Student: The target is methylmalonyl-CoA epimerase: MTRLDHVGIACRDLDASVAFYRSTYGFEVEHEEVNEEQGVREAMLRVNGTDDGGATYLQLLEPTRADSPVAKFLERNGEGVHHVAFGTADVAATAAGVGGSGVRVLDAEPRRGTAGSRIVFLHPKDCGGVLTELVQSPDGAHGELDGAHGERDDDRPGISG

The starting minibinder is: DAARRRAIRDRVRRADDLVKSGDMTEDQAFAYLQALLSHAPPEDQDLIWRLMQETDFYRRYSR

Backbone model:
């Protein structure tokens, strides 16, 4: 089973896009980041409220310089969906399944992402032209099997799951 | 460490190779590189940024 983790959206004016989603749908910015060296501004807008760690986000991406990858994407595609990300309990198994359906997996092995996630990317030509990410998050199920062996990391506060 | 940096380099090189072979368009590669940056831990972001500047398709834009 998979869930929608986030949708990446390329935009030319981050402030205008944030205002649109806030006024039209009530989505609030949870996190913003400016990376001046890489020429991008980002905003994460929470789409739904959840205390169980299954939040869905819009990730808005605005270039601040012409040499950023998102600026190049905008030049060729215009504003719109940049990528989609589906959350899965087992990214390796999900990737194997989609590979068996003829979708090329761009990563030989899942990579470690932010906040302890594991991710792979799927070839956009096999996904209707949309870059697709599969992400395994440690939240949501709690069966975090961290294989990292740190007993202190594994000193779960008595929660079974 | 060196193993993590090598894995990052291999991923960026793989994107470059896919563009060179025509298996991936340039706009698809730019989307992939940006998604890779946005989802990387902070300690890996600078390395990814520098390595992608060295790809052939990216160098074409910086000239």
């Amino acid at each position: 089973m998979t869930r929608l983790d986030h949708v990446g959206i390329a935009c030319r004016d981050l402030d205008a896009s944030v205002a649109f989603y806030r006024s039209t749908y009530g989505f609030e910015v949870e996190h913003e980041e400016v990376n001046e060296e890489q020429g991008v501004r980002e905003a994460m807008l929470r789409v739904n409220g959840t205390d169980d760690g299954g939040a869905t986000y819009l990730q808005l991406l605005e270039p601040t310089r012409a040499d950023s990858p998102v600026a190049k994407f905008l030049e060729r595609n215009g504003e719109g969906v940049h990528h989609v990300a589906f959350g899965t309990a087992d990214v390796a198994a999900t990737a194997a399944g989609v590979g068996g359906s003829g979708v090329r997996v761009l990563d030989a092995e899942p990579r470690r992402g932010t906040a302890g996630s594991r991710i792979v990317f799927l070839h956009p030509k096999d996904c209707g032209g949309v870059l697709t990410e599969l992400v395994q998050s440690p939240d949501g199920a709690h069966g975090e099997l961290d294989g990292a062996h740190g007993e202190r990391d594994d000193d779960r506060p008595g929660i079974s799951g | 460490d060196a193993a993590r940096r090598r894995a990052i380099r291999d991923r960026v090189r793989r994107a470059d190779d896919l563009v060179k072979s025509g298996d991936m368009t340039e706009d698809q590669a730019f989307a992939y590189l940006q998604a890779l940056l946005s989802h990387a831990p902070p300690e890996d972001q600078d390395l990814i940024w520098r390595l992608m500047q060295e790809t052939d398709f990216y160098r074409r834009y910086s000239r």

Tutor: All the structures and binding effects here come from computation, not measurement.

Student: With leucine in place of the binder's His39, is the design predicted to bind more tightly than the start?

Tutor: No, less tightly. The replacement trades a polar ring in the second helix for a hydrophobic branch, but neither version has a reliable pose, so contacts cannot explain the drop. The start remains the parent, the design we build on.

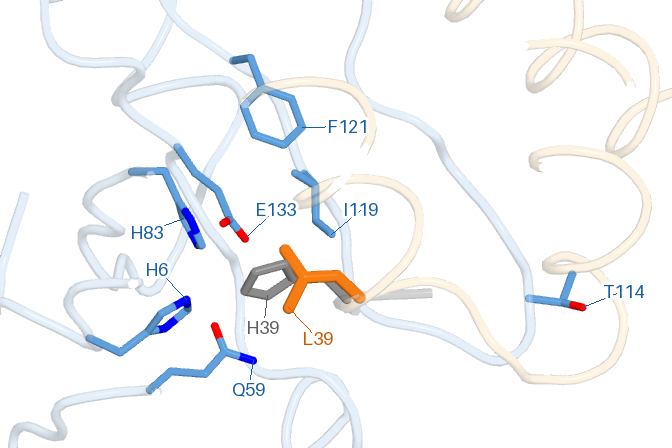
Leucine in place of His39 near target His83, Ile119 and Phe121, with the old side chain gray, the new one orange and target residues blue. In every panel, a dashed line is a polar contact in that particular model; the text counts only contacts that most of the models share.

Student: Does arginine in place of Leu37 improve or worsen predicted binding?

Tutor: It worsens it. This adds a positive charge to the same helix, but the pose stays uncertain and the cause unclear. Leu37 stays.

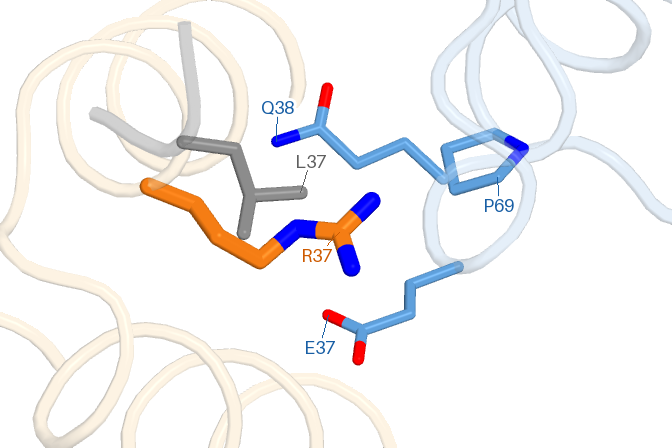
Arginine in place of Leu37, with target Glu37, Gln38 and Pro69.

Student: Do methionine in place of Asp23 and valine in place of Ser38 raise predicted binding?

Tutor: They don't; they lower it. Loop position 23 and helix position 38 both become hydrophobic. With no dependable pose and both changed together, neither can be singled out, and both are dropped.

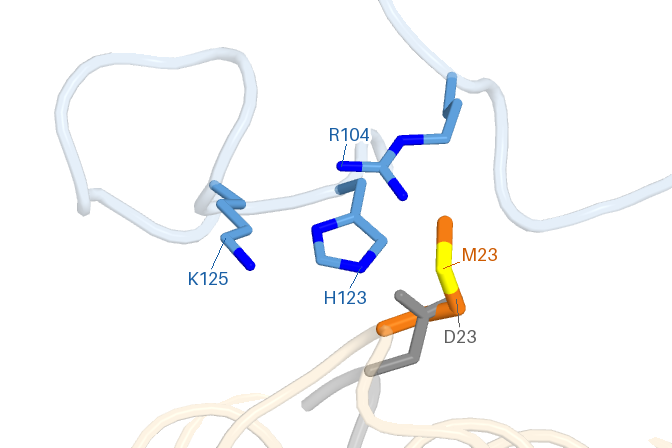
Methionine in place of Asp23, with target Arg104, His123 and Lys125.

Student: Is a design with glycine in place of Asp27 worth synthesizing for tighter binding?

Tutor: Likely yes, as predicted binding improves. A credible pose now appears, with Gly27, in the second helix, just grazing target Phe73 and Asn77. Glycine offers little contact itself, so removing aspartate's bulk or charge may let the helix settle. This becomes the parent.

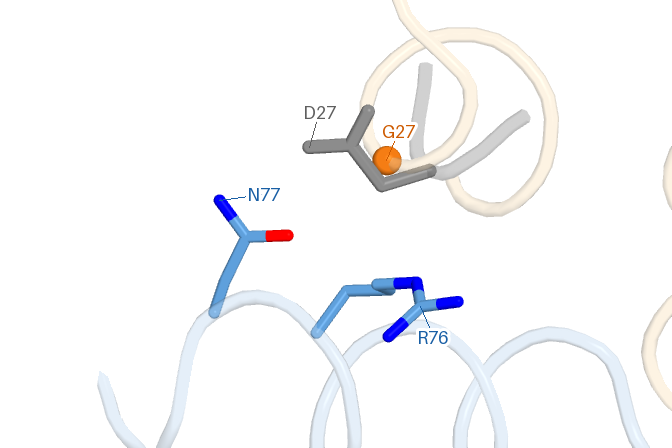
Glycine in place of Asp27, with target Arg76 and Asn77.

Student: Does phenylalanine in place of Leu36 give a tighter predicted binder than this parent?

Tutor: No, a far weaker one. Leu36 rests against target Arg111, and with phenylalanine the model no longer places the binder reliably. The rigid ring may not fit where leucine does, so we keep Leu36.

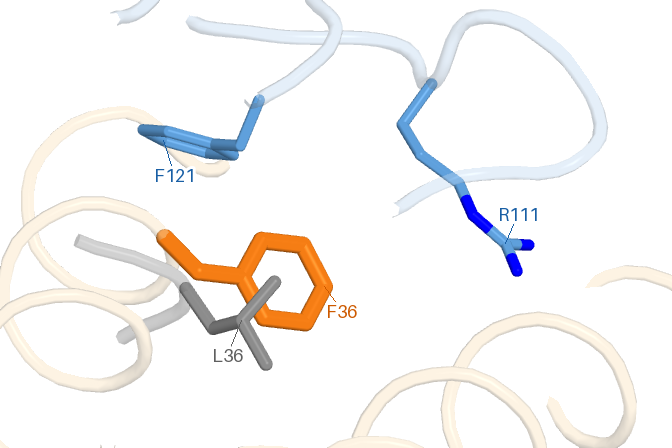
Phenylalanine in place of Leu36, with target Arg111 and Phe121.

Student: Is tyrosine in place of Gln28 expected to help or hurt binding?

Tutor: To hurt it badly. Gln28, early in the second helix, lies against target Pro124, while the tyrosine design has no trustworthy pose. Perhaps that spot suits a slender, flexible side chain better than a broad ring. The parent stands.

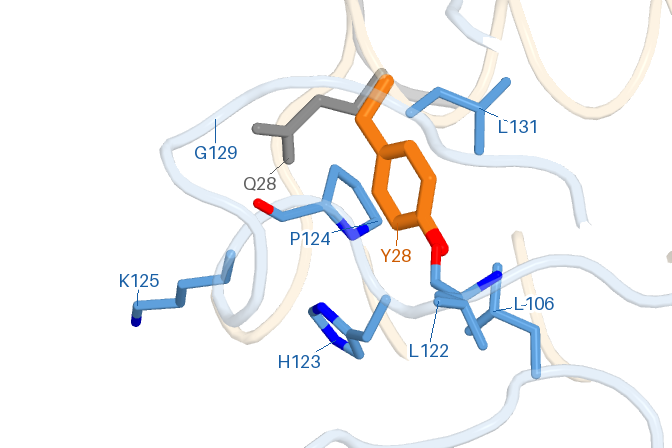
Tyrosine in place of Gln28, laid onto the parent's pose, with target His123, Pro124 and Gly129.

Student: Tell me whether aspartate in place of Glu26 raises predicted binding.

Tutor: It does. Glu26 forms a salt bridge with target Arg76, whereas the shorter aspartate only leans on it. Elsewhere, binder Asp23 gains a salt bridge to target Arg104 and a backbone hydrogen bond with Lys125, and binder Met24 meets target His123. Binder Arg11 and Tyr32 lose their bonds to target Asp107, and binder Trp49 leaves target Arg65. The benefit may come from this reseating of the loop. Asp26 joins the parent.

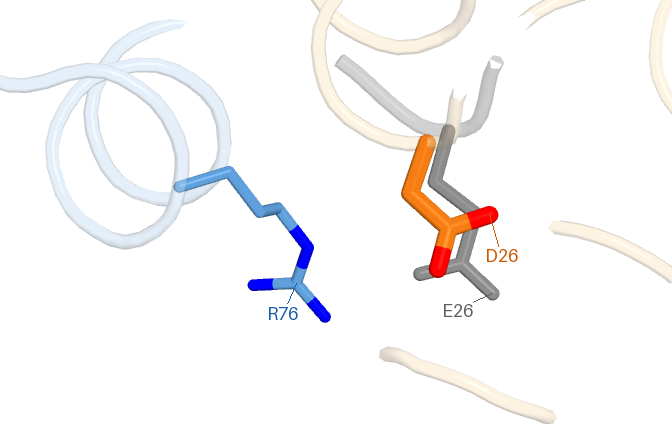
Aspartate in place of Glu26, with target Arg76.

Student: Would serine in place of Ala7 be worth making?

Tutor: No, it is predicted to bind far worse. Ala7, in the first helix, has no lasting target contact, so the contacts don't explain why the pose becomes unreliable. Serine favors helices less than alanine does, which might matter. Ala7 stays.

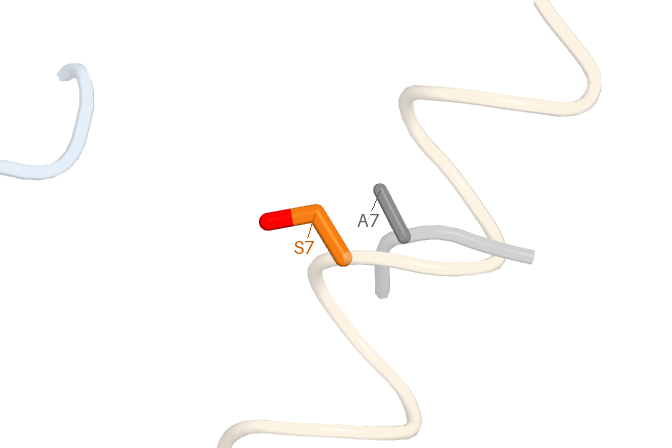
Serine in place of Ala7, laid onto the parent's pose, with no target residue close enough to draw.

Student: With methionine in place of Ala35, is the modelled binding tighter?

Tutor: Yes, tighter. Ala35, in the second helix, touches only target Phe121. Methionine keeps that contact and reaches His82, His83 and Gly161, suggesting that its flexible, nonpolar chain fills spare room among the rings. Binder Arg11 and Tyr32 also regain their bonds to target Asp107, although binder Leu18 slips from target Leu106, and binder Asp23 from target His123 and Lys125. Met35 is carried forward.

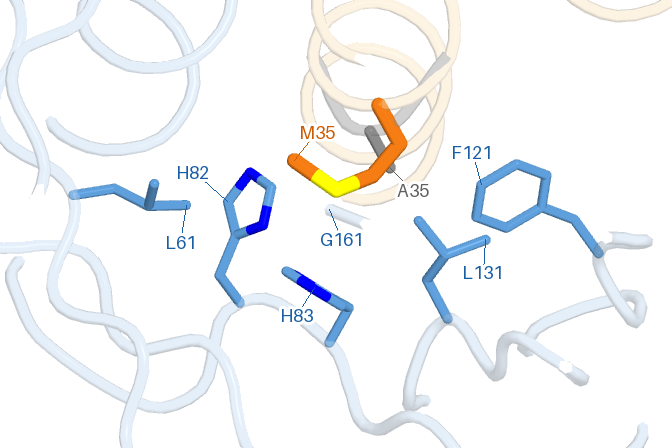
Methionine in place of Ala35, with target His82, His83, Phe121 and Gly161.

Student: Do tyrosine in place of Ala31 and tryptophan in place of His39 improve or worsen the prediction?

Tutor: They worsen it greatly. Ala31 nestles against target Phe73, His82 and Leu131. His39 contacts target Ile119 and Ser160 and hydrogen-bonds to the backbone of Gly161. With both enlarged, no convincing pose remains. Crowding is plausible, but either replacement could be responsible, and neither is kept.

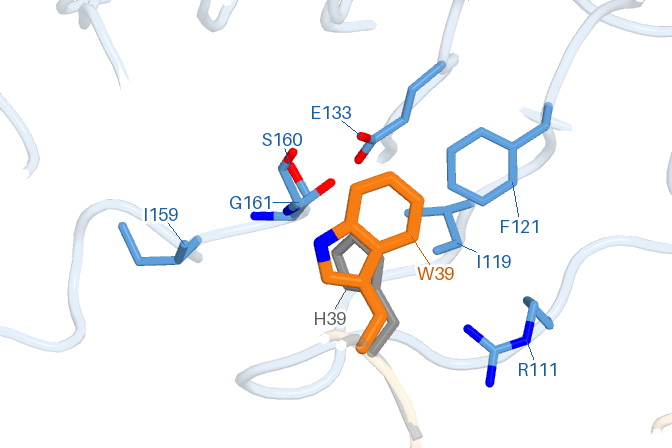
Tryptophan in place of His39, laid onto the parent's pose, with target Ile119, Ser160 and Gly161.

Student: Do serine in place of Arg11 and tyrosine in place of Leu18 raise expected binding?

Tutor: They do. Both sit in the first helix. Arg11 makes a salt bridge with target Asp107 and a hydrogen bond to the backbone of Glu109, but lies near the like charge of target Arg111. Serine gives up those bonds and hydrogen-bonds to Arg111 instead. Tyr18 presses against target Leu106 and His123, which leucine only brushes. Relieved repulsion, fuller packing or both could account for the gain. The pair enters the parent.

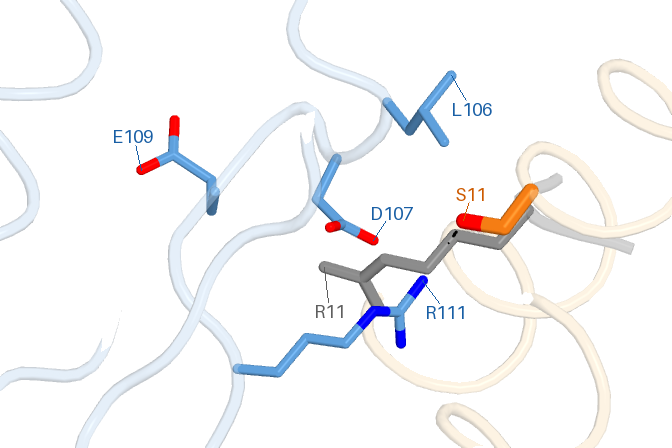
Serine in place of Arg11, with target Asp107, Glu109 and Arg111.

Student: If I want tighter binding, should I synthesize the design with leucine in place of Ile8?

Tutor: Probably not; predicted binding looks unchanged. Either side chain only skims target Arg111 from the first helix, so swapping these similar hydrophobic residues seems to matter little. We keep Ile8.

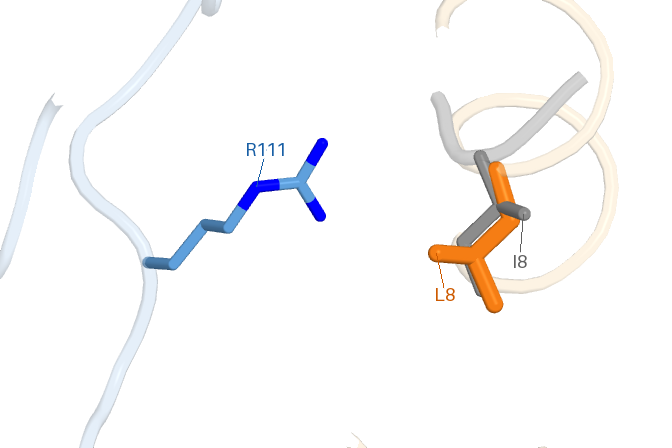
Leucine in place of Ile8, with target Arg111.

Student: Is glutamate in place of Arg13 predicted to grip more tightly than the parent?

Tutor: No, about as tightly. Neither residue at this first-helix position keeps in contact with the target, which probably explains why reversing the charge is tolerated. The parent is unchanged.

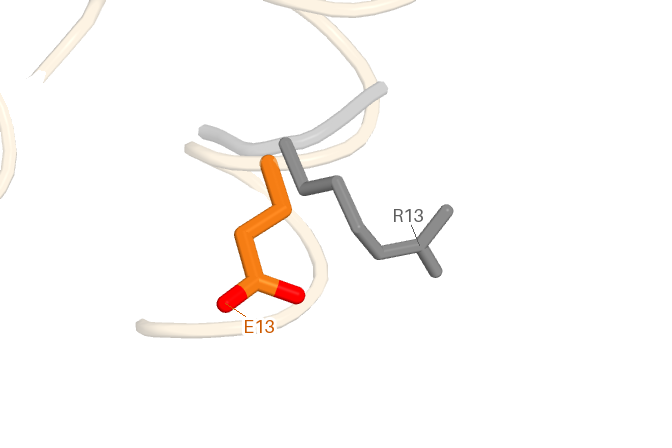
Glutamate in place of Arg13, with no target residue close enough to draw.

Student: Does valine in place of Phe30 improve or worsen modelled binding?

Tutor: It worsens it sharply. Phe30 spreads from the second helix across target Pro69, Lys72, Phe73 and Arg76. Valine no longer reaches Arg76. Binder Leu33 also loses target Pro69, and binder Gln34 loses its hydrogen bonds to the backbone of target Gln38 and Val70. The large ring appears to seat this whole stretch of helix, and it stays.

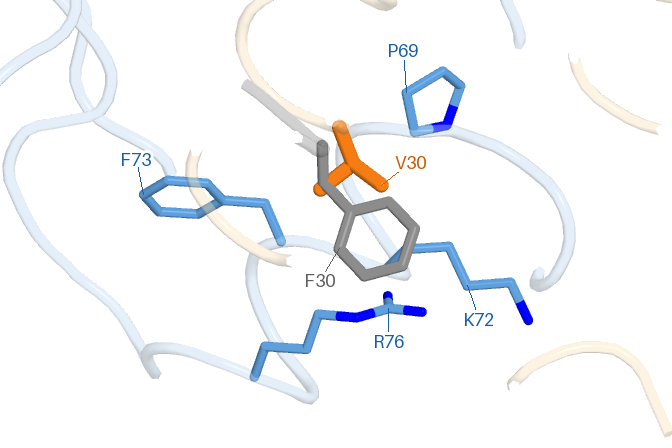
Valine in place of Phe30, with target Pro69, Lys72, Phe73 and Arg76.

Student: Do glutamine in place of Met35 and glutamate in place of Gln53 raise predicted binding?

Tutor: They don't; they lower it. Gln35 retains methionine's contacts with target His82, His83 and Phe121, adds Leu131 and hydrogen-bonds to His83. In the third helix, Gln53 lightly touches target Asp67, and glutamate puts a like charge beside it. Binder Met24, Tyr32 and Ser38 also lose their links to target Leu106, Asp107 and Gln38, respectively. The cost could be repulsion or burial of a polar amide; this design can't separate them. Both replacements are discarded.

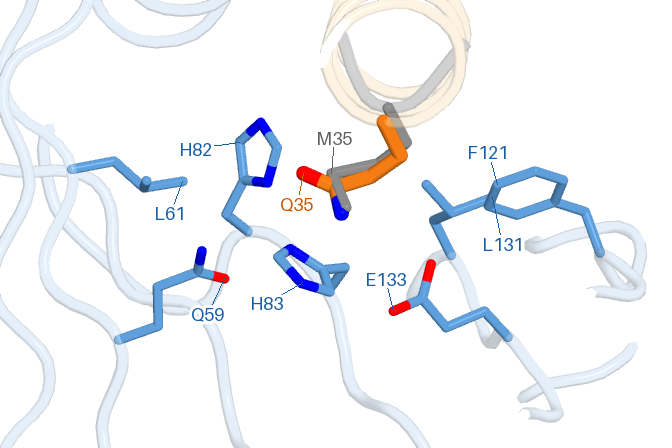
Glutamine in place of Met35, with target His82, His83, Phe121 and Leu131.

Student: Is threonine in place of Ser38 worth synthesizing for a tighter binder?

Tutor: Probably not, since computed binding stays about level. Both residues make a backbone hydrogen bond with target Gln38, which plausibly depends little on the extra methyl group. Binder Leu37 stops resting on Gln38, with no evident penalty. Ser38 remains.

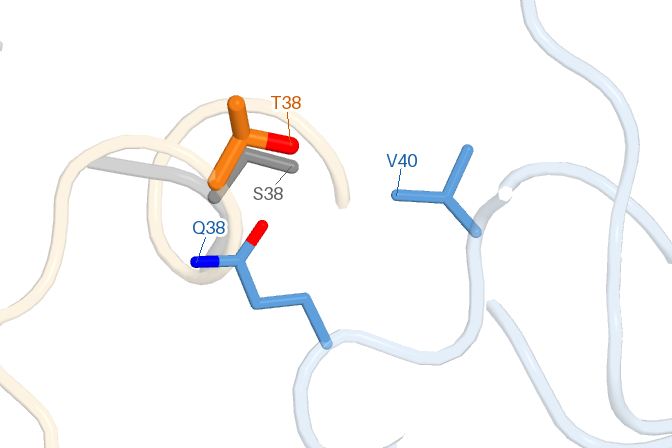
Threonine in place of Ser38, with target Gln38 and Val40.

Student: With valine in place of Gln45 and asparagine in place of Tyr61, is binding predicted to be tighter?

Tutor: Yes, tighter. In the third helix, Gln45 only grazes target Glu37 and Gln38, while valine sits against Glu37. In the fourth, Tyr61 hardly meets target Lys72, while Asn61 forms a backbone hydrogen bond with it. Binder Leu37 gains one with target Gln38 too. Smaller side chains may allow a closer approach, though the credit can't be divided. Both are kept.

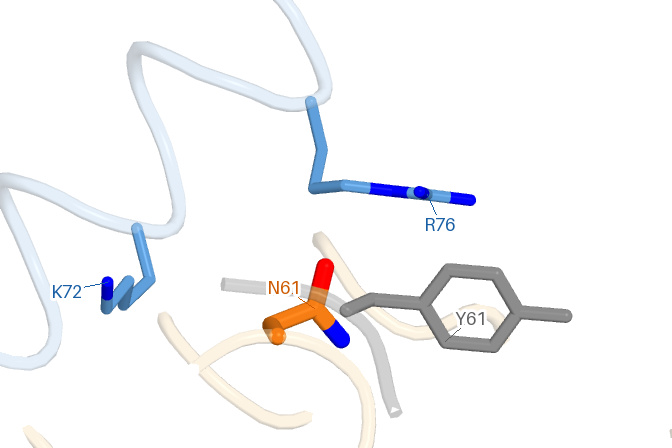
Asparagine in place of Tyr61, with target Lys72 and Arg76.

Student: Which design comes out best overall?

Tutor: That one. It carries Ser11, Tyr18, Asp26, Gly27, Met35, Val45 and Asn61, has a confidently modelled interface, and is predicted to bind far better than the start: DAARRRAIRDSVRRADDYVKSGDMTDGQAFAYLQMLLSHAPPEDVDLIWRLMQETDFYRRNSR

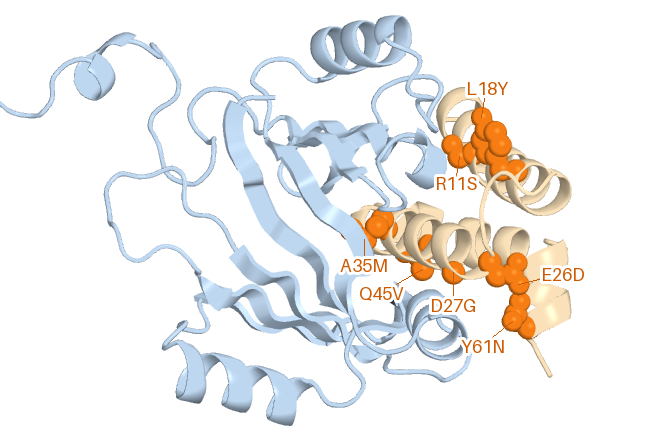
The final complex, with the target pale blue, the binder pale orange and side chains that differ from the start as orange spheres.

Student: So what does this target want from a binder?

Tutor: The predictions favor an interface carried by the binder's second helix. They favor a large aromatic at 30 against target Pro69 and Phe73, a long, flexible nonpolar chain at 35 against target His82, His83 and Phe121, and glycine at 27. Leucine does better than phenylalanine at 36, glutamine better than tyrosine at 28, and aspartate better than glutamate at 26. In the final model, small Ala31 fits closely, while Tyr32 and Gln34 hydrogen-bond to target Asp107 and to the target backbone, respectively.

Around that core, binder Asp23 pairs with target Arg104, and binder Trp49 lies along target Arg65 to Pro69. Ser11 with Tyr18, and Val45 with Asn61, are favored as pairs. Positions 8, 13 and 38 tolerate the single replacements tried there.

The predictions argue against shrinking Phe30, putting rings at 28 or 36, enlarging 31 and 39 together, and using serine at 7. More tentatively, they discourage like charges beside target Arg111 or Asp67.